# Fitting a nanobody to an anti-sigma factor antagonist

A protein surface that mixes strand, helix and loop poses an awkward chemical problem: a binder must cover greasy side chains without stranding the polar groups beside them, which give up water as the interface closes. Here the target is an anti-sigma factor antagonist from the Bacteroidota/Chlorobiota group, and the binder is a nanobody. All structures and binding effects described here are computed, and none is measured.

Target sequence: MGLIKIDELEKYVVVHLEGDFVSNDDINLLRSTLKSIAEKENNLTIVNLEKTNFLSSASMGVLLSSNAVFERNNGKLVLCKPNDYIRNLFKITKLDLILDIFPTQKEAEQKLEEFRKKEKL

Starting nanobody: QVQLVESGGGLVQAGGSLRLSCAASGRTSSIQLMGWFRQAQGKEREFVATIIVIIGETYYTNSVKGRFTISRDDATNTVYLQMNSLKPEDTAIYYCAAATAISIYGFSRPDFYNYWGQGTQVTVSS

Predicted complex (target, then binder):
């Protein structure tokens, strides 16, 4: 079963995914949640995978498609703290070449800050 | 911490309507679900309706679908339950509840909710 927790901070949003994202209902919830955030004024977003045990191929596809939704809304989506299993899945599928994935939340925050500064110019 | 305060309960004839309100205060930014449960005398607390705050998607127990509508005012952190076509079996104490996580499997379970109001009595006379 998947859980979603959202921390709306001053400069960015942290979306924590906990547990297993396998069922169609979990996948649809993830898609709708990320789309809603992408449409907000504060849409610089970190998906924190620290408590994520498992992502299905469909859930990983939602992360990819959401990345494009964020770009269309002039936002930024980055990921952090995948476990070893999920990190390997990103490598095997080549999604790590498209998605910005970081070992720590601090590094993900730094990427969003770089993005914010470019948008002001 | 979050505090929830219900209002709007009362006595109504069968076929009538009531609107319940639940105002949230405190650390409301952590709330991901807001909803309603009810407990009739001698029964366990049962799920009525919930709304996913960030998406606005709503879920209802089958016995109230088409008669009850949950809605939310983002500006005031207030959730409403519009109850139409009320029946005597809707008589219960109605509790507002809030959770700090979203789960498609957990939203109908009382133990998934972190915060509870004190309840408001709804009595539907025949």
């Amino acid at each position: 079963m998947g859980l979603i927790k959202i921390d709306e901070l001053e400069k960015y949003v942290v979306v924590h995914l906990e547990g297993d994202f396998v069922s169609n209902d979990d996948i649809n919830l993830l898609r709708s949640t990320l789309k809603s955030i992408a449409e907000k004024e504060n849409n610089l977003t970190i998906v924190n995978l620290e408590k994520t045990n498992f992502l299905s191929s469909a859930s990983m596809g939602v992360l990819l498609s959401s990345n494009a939704v964020f770009e269309r809304n002039n936002g930024k989506l980055v990921l952090c703290k995948p476990n070893d299993y999920i990190r390997n899945l990103f490598k095997i599928t080549k999604l790590d070449l498209i998605l910005d994935i970081f070992p720590t939340q601090k590094e993900a925050e730094q990427k969003l800050e770089e993005f914010r500064k470019k948008e002001k110019l | 911490q979050v505090q929830l305060v219900e209002s709007g309960g009362g006595l109504v004839q069968a076929g009538g309507s009531l609107r319940l309100s639940c105002a949230a205060s405190g650390r409301t930014s952590s709330i991901q679900l807001m909803g309603w449960f009810r407990q009739a005398q001698g029964k366990e607390r049962e799920f009525v309706a919930t709304i996913i705050v960030i998406i606005g998607e709503t879920y209802y127990t089958n016995s109230v679908k088409g008669r009850f509508t949950i809605s939310r005012d983002d500006a005031t952190n207030t959730v409403y339950l519009q109850m139409n076509s009320l029946k005597p079996e809707d008589t219960a104490i109605y509790y507002c509840a809030a959770a700090t996580a979203i789960s498609i499997y957990g939203f109908s379970r009382p133990d998934f909710y972190n915060y509870w109001g004190q309840g408001t009595q709804v009595t539907v006379s025949s």

Residues are numbered sequentially along each chain, without an antibody numbering scheme. Every mutation is in the binder, and each variant is built on, and compared with, the best design so far. Mutations carry forward only where stated.

## CDR3 and the target's N-terminal end

What happens on changing Phe112 to Asn?

Computed binding goes down sharply. The binder's phenyl ring rests against target Leu3, whereas Asn finds no lasting partner. A small polar amide is probably a poor cover for leucine. Binder Ile55 also loses contact with target Thr33.

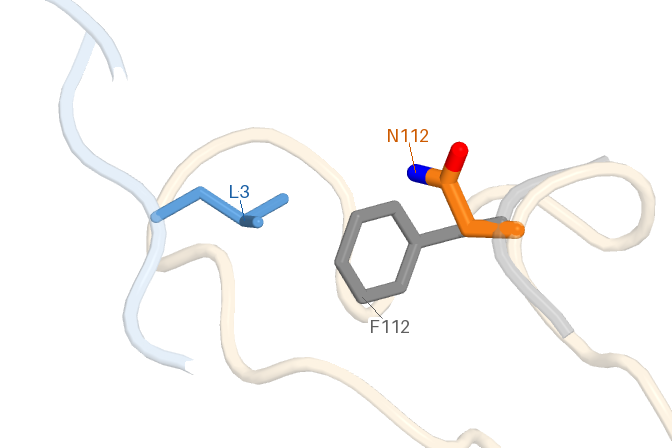
Phe112 to Asn beside target Leu3, with the old side chain gray, the new one orange and target residues blue. In every panel, a dashed line is a polar contact in that particular model; a bond that most other predictions lack is treated as absent in the text.

How do Ser29 to Gly and Tyr105 to Lys fare together?

The pair comes out behind in the prediction. Binder position 29 only grazes target Ile6 either way. Tyr105 lies against target Met1 and hydrogen-bonds to target Ser23, while Lys merely brushes Met1. Losing the tyrosine is the likelier cause, though the mutations are not tested separately.

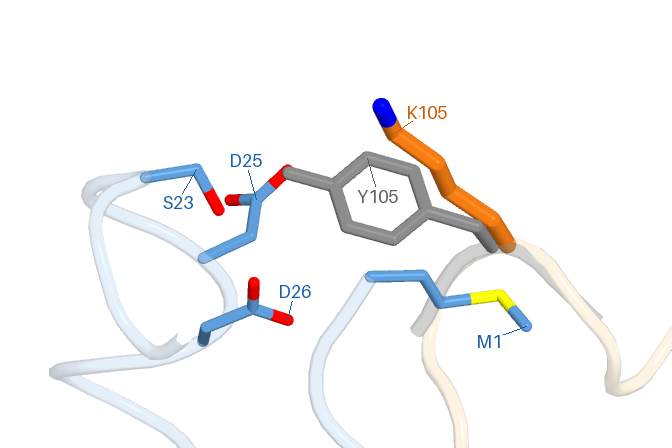
Tyr105 to Lys, with target Met1, Ser23, Asp25 and Asp26.

What does enlarging Phe112 to Trp do?

This variant falls far behind in the prediction. Trp still meets target Leu3, but binder Ile55 loses target Thr33. Aromatic character alone seems insufficient here, and ring size or shape may matter.

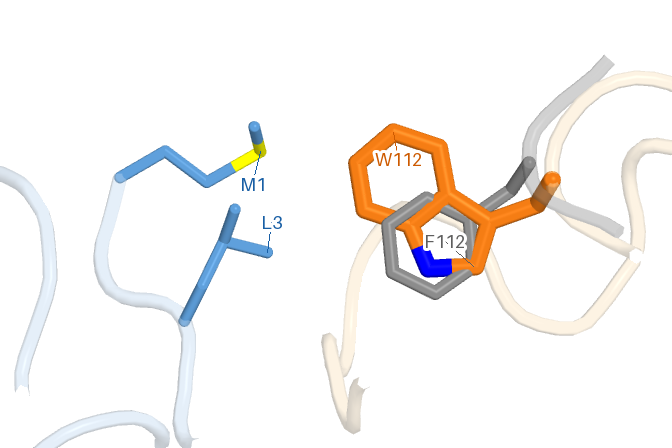
Phe112 to Trp, with target Met1 and Leu3.

## CDR2 and the target helix

Where do Ile52 to Phe and Thr100 to Gln lead?

Computed binding drops steeply. Phe turns a glancing contact with target Leu29 into a firm one, while binder position 100 stays at the fringe of target Lys5. Binder Ala101 gains target Leu3, but binder Ile54 loses target Ile37. The added bulk may disturb the neighbouring fit, although neither mutation can be singled out.

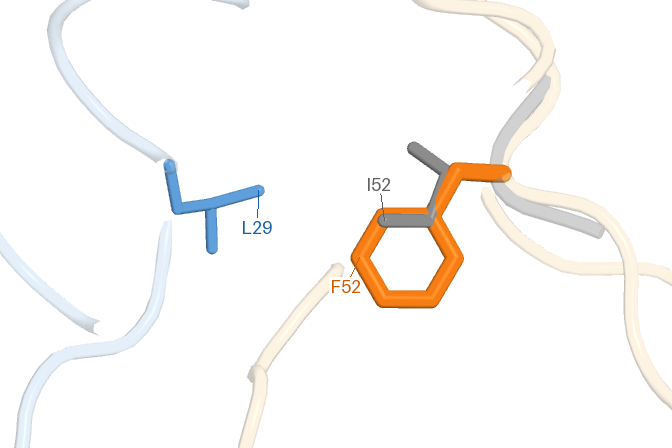
Ile52 to Phe, with target Leu29.

What follows from trimming Ile55 to Ala?

The variant lands far behind in the prediction. Ile lies across Ser32 and Thr33 of the target helix, whereas Ala only skims target Ser36. A new hydrogen bond from binder Glu57 to target Ser32 apparently cannot repay the lost packing.

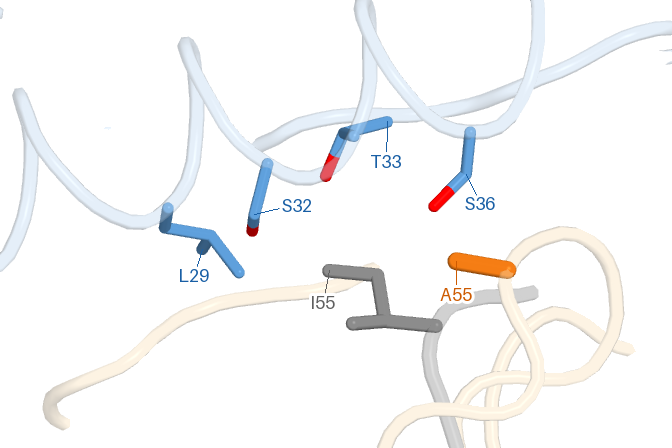
Ile55 to Ala, with target Leu29, Ser32, Thr33 and Ser36.

## CDR1 and CDR3 along the target strand

How does the interface take Gln32 to Asp?

Computed binding goes down. Both residues sit against target Ile6 and hydrogen-bond to its backbone, so the contacts do not explain the difference.

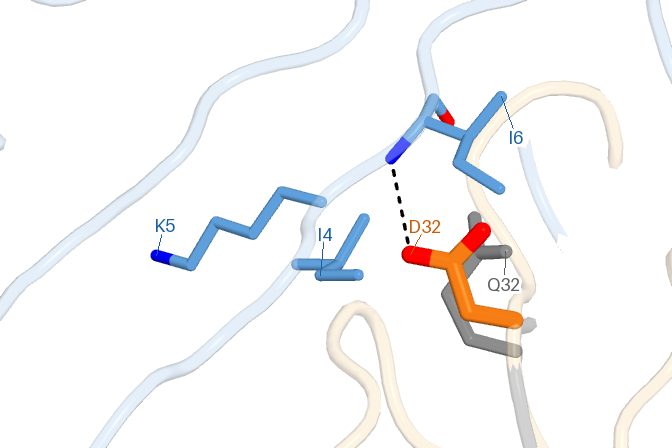
Gln32 to Asp, with target Ile4, Lys5 and Ile6.

What about Gln32 to His with Leu33 to Ile?

Together they come out far behind in the prediction. His keeps both interactions with target Ile6, and binder position 33 has no stable partner before or after. Binder Tyr105 gains target Asp26 while binder Ile55 loses target Thr33. These small shifts leave the large loss unexplained.

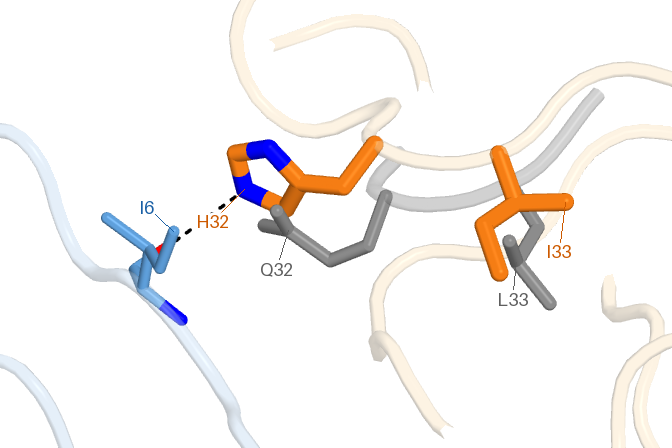
Gln32 to His and Leu33 to Ile, with target Ile6.

What comes of pairing Ser103 to Gly with Tyr105 to Phe?

Computed binding falls a long way. Gly, like Ser, lightly touches target Gly2 and Leu3, and it also brushes target Leu29. Phe stays on target Met1 but lacks the hydroxyl, and the hydrogen bond to target Ser23 disappears. That loss, a floppier loop, or both could be responsible.

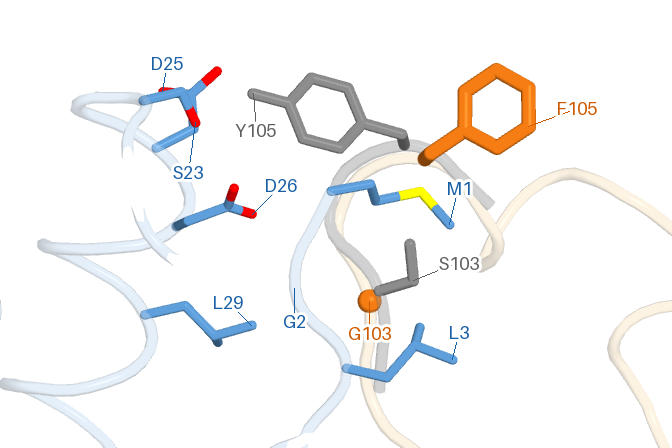
Tyr105 to Phe and Ser103 to Gly, with target residues including Met1, Gly2, Leu3 and Ser23.

How do Gln32 to Tyr and Phe112 to Tyr perform?

They finish far behind in the prediction. The original residues contact target Ile6 and Leu3, respectively, but the variant cannot be placed reliably on the target, so its contacts are unknown.

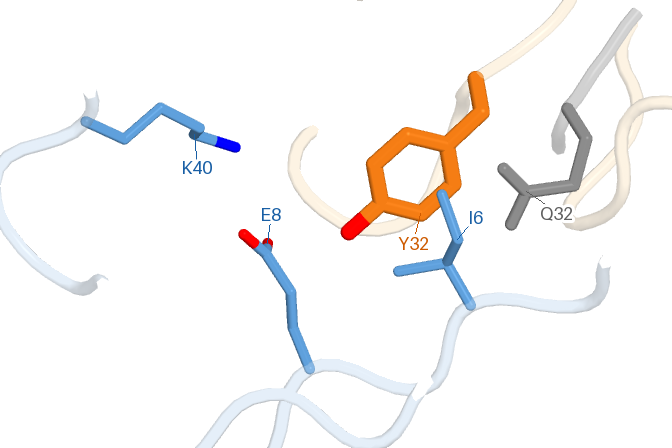
Gln32 to Tyr, with target Ile6, Glu8 and Lys40.

And if Gln32 to Tyr comes with Thr100 to Gln?

Computed binding again goes down steeply, and no trustworthy arrangement of the complex emerges. Both variants with Tyr32 fare badly, suggesting that the ring fits poorly where Gln meets target Ile6, but each carries a second mutation.

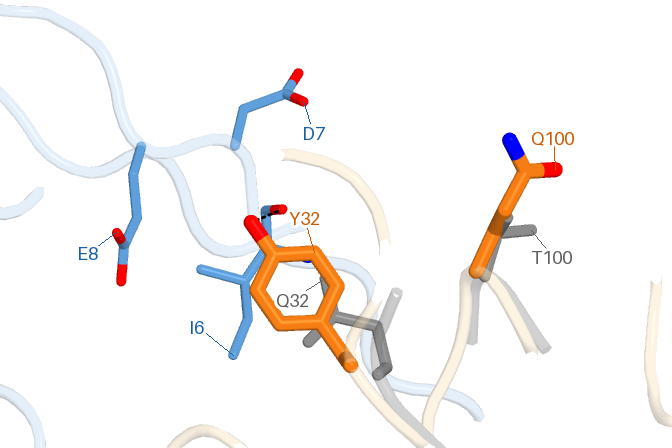
Gln32 to Tyr and Thr100 to Gln, with target Ile6, Asp7 and Glu8.

## Between the target's strand and helix

What is the effect of Ile54 to Pro with Thr100 to Ile?

The prediction puts this pair behind. Ile54 bridges target Ile6, Ile37 and Lys40, whereas Pro reaches only Ile6 and Glu8 on the strand. Binder position 100 still just grazes target Lys5. Binder Ile55 trades target Ser32 for Ser36, and binder Gln32 and Ile102 gain target Lys5 and Ile6, respectively. The nanobody seems to settle differently, perhaps at the expense of its hold on the helix.

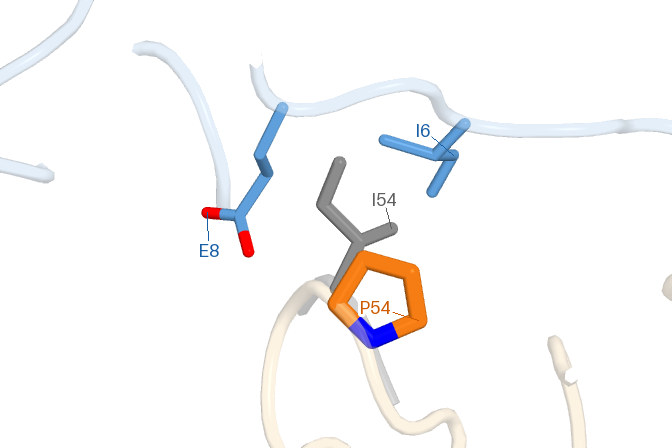
Ile54 to Pro, with the old binder laid onto the new pose, beside target Ile6 and Glu8.

What if Ile55 to Val accompanies Ile102 to Ala?

Computed binding stays about level, and the pair is not kept. Val retains target Ser32 and Thr33. Ala keeps the backbone-to-backbone hydrogen bond with target Ile4 but gives up target Leu29. Binder Ile52 now covers that leucine and binder Ile54 reaches target Thr33, which may compensate.

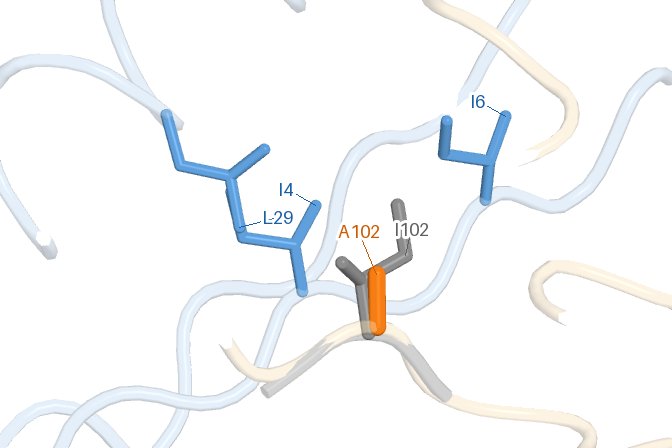
Ile102 to Ala, with target Ile4, Ile6 and Leu29.

How does Ile102 to Trp compare?

It comes out far behind in the prediction, with no dependable binding position. Ile102 bonds to the backbone of target Ile4 while leaning on target Leu29, and an indole may be too large for that arrangement.

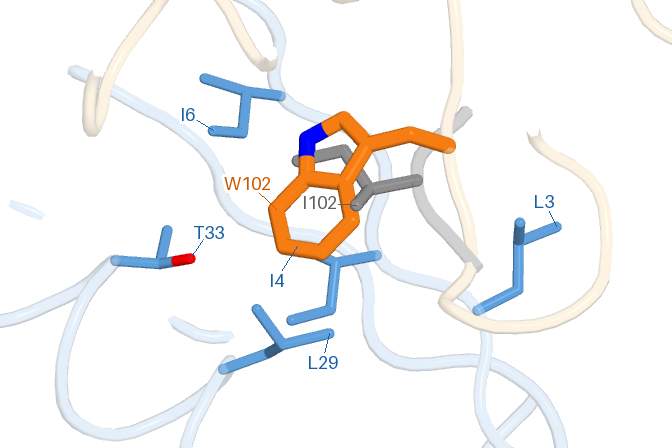
Ile102 to Trp, with target Leu3, Ile4, Ile6, Leu29 and Thr33.

What does Ile55 to Val do alone?

Computed binding goes down. One carbon smaller, Val holds target Ser32 but loses Thr33. It keeps both when paired with Ile102 to Ala, so its effect appears to depend on the surrounding binder residues.

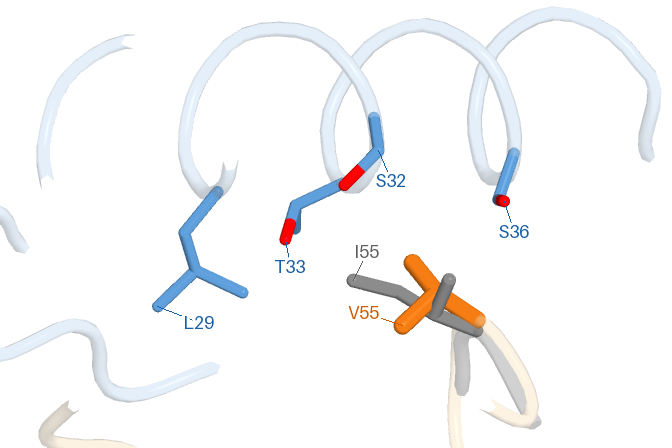
Ile55 to Val, with target Leu29, Ser32, Thr33 and Ser36.

## The middle of CDR3 and the neighbouring loops

What results from Ser103 to Asn?

The result is a large drop in computed binding. Ser makes only light contact with target Gly2 and Leu3, yet with Asn the complex cannot be modelled reliably. Space may be tight, or serine may support the loop's shape.

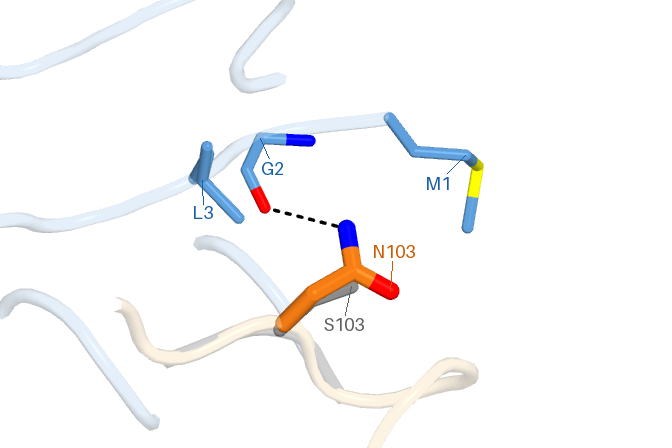
Ser103 to Asn, with target Met1, Gly2 and Leu3.

How does the design respond to Gly106 to Leu?

It comes out ahead in the prediction and becomes the best design so far, carrying Leu106 forward. Neither Gly nor Leu holds a steady target contact here. However, neighbouring Tyr105 gains packing and a hydrogen bond with target Asp26, even as binder Ile55 loses target Thr33. Replacing flexible glycine may steady the loop and position the tyrosine.

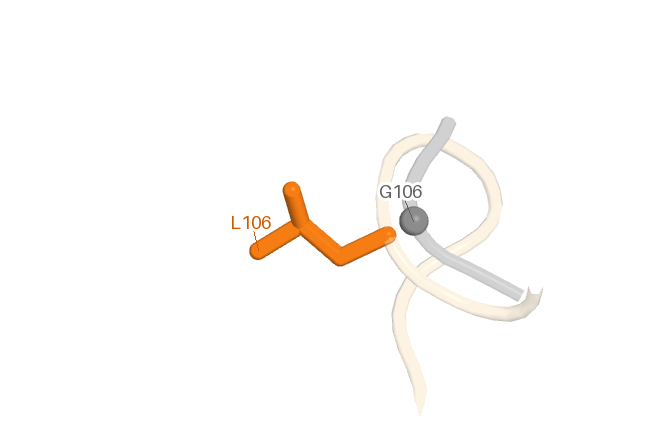
Gly106 to Leu, with no target residue close enough to be drawn.

With Leu106 in place, what does Gln32 to Asp do?

Computed binding is essentially unchanged, and Gln stays. Asp preserves the packing and backbone hydrogen bond at target Ile6, while binder Ile55 regains target Thr33. The earlier penalty for this mutation thus seems to depend on context.

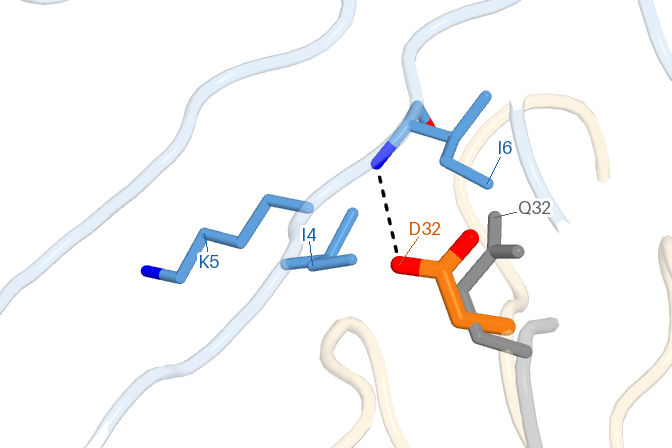
Gln32 to Asp, with target Ile4, Lys5 and Ile6.

What do Ile55 to Thr and Ile104 to Met do together?

Computed binding goes up, and both mutations are kept. Thr stays against target Ser32, to which binder Glu57 now hydrogen-bonds. Met retains Ile's contact with target Asp25 and also reaches target Leu29. Branched, polar Thr may suit the helix's hydroxyl-bearing face while flexible Met covers more hydrophobic surface, but their contributions cannot be separated.

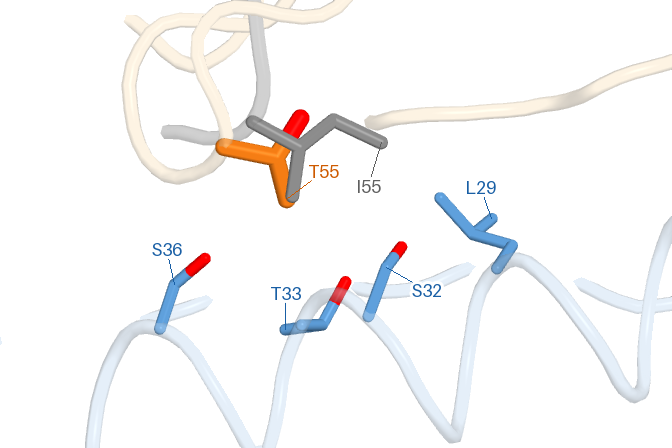
Ile55 to Thr, with target Leu29, Ser32, Thr33 and Ser36.

## The whole interface

The best design overall combines Ile55 to Thr, Ile104 to Met and Gly106 to Leu. It comes out far ahead of the start in the prediction, with a confidently modelled interface in which binder Leu106 now rests on target Met1.

Final nanobody: QVQLVESGGGLVQAGGSLRLSCAASGRTSSIQLMGWFRQAQGKEREFVATIIVITGETYYTNSVKGRFTISRDDATNTVYLQMNSLKPEDTAIYYCAAATAISMYLFSRPDFYNYWGQGTQVTVSS

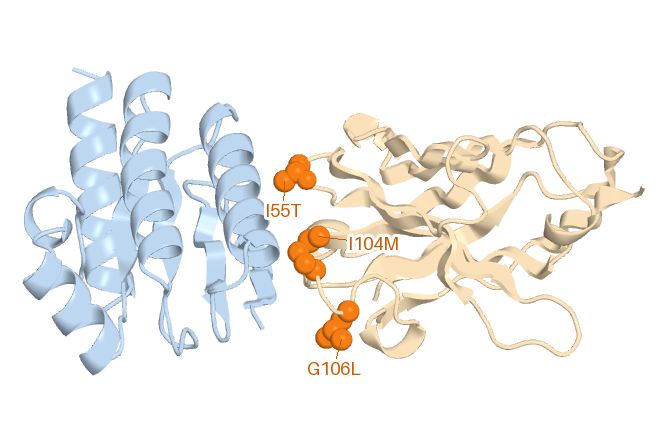
The final complex, with the target pale blue, the binder pale orange and the side chains that differ from the start as orange spheres.

Along the target strand, the predictions favor hydrogen bonds to the backbone, from binder Gln32 to target Ile6 and from the main chain of binder Ile102 to target Ile4. Beside them, binder Ala101 lies on target Leu3 and Lys5, and Phe112 is preferred over Asn or Trp for covering that leucine.

On the helix, they favor keeping the binder's hydrophobic Ile54 as a bridge to the strand, with a branched residue at position 55. The best combination pairs Thr there with Met104, which reaches target Leu29. In CDR3, they also favor Tyr105, whose ring and hydroxyl suit target Met1, Ser23 and Asp26, flanked by small Ser103 and by Leu106.

The predictions argue against Ala at binder position 55, Trp at 102 and Asn at 103. Less certainly, because these appear only in paired mutations, they discourage rings at 32 or 52, Pro at 54, Gln at 100 and replacing Tyr105. Overall, they favor extending contact only where the existing fit to both strand and helix survives.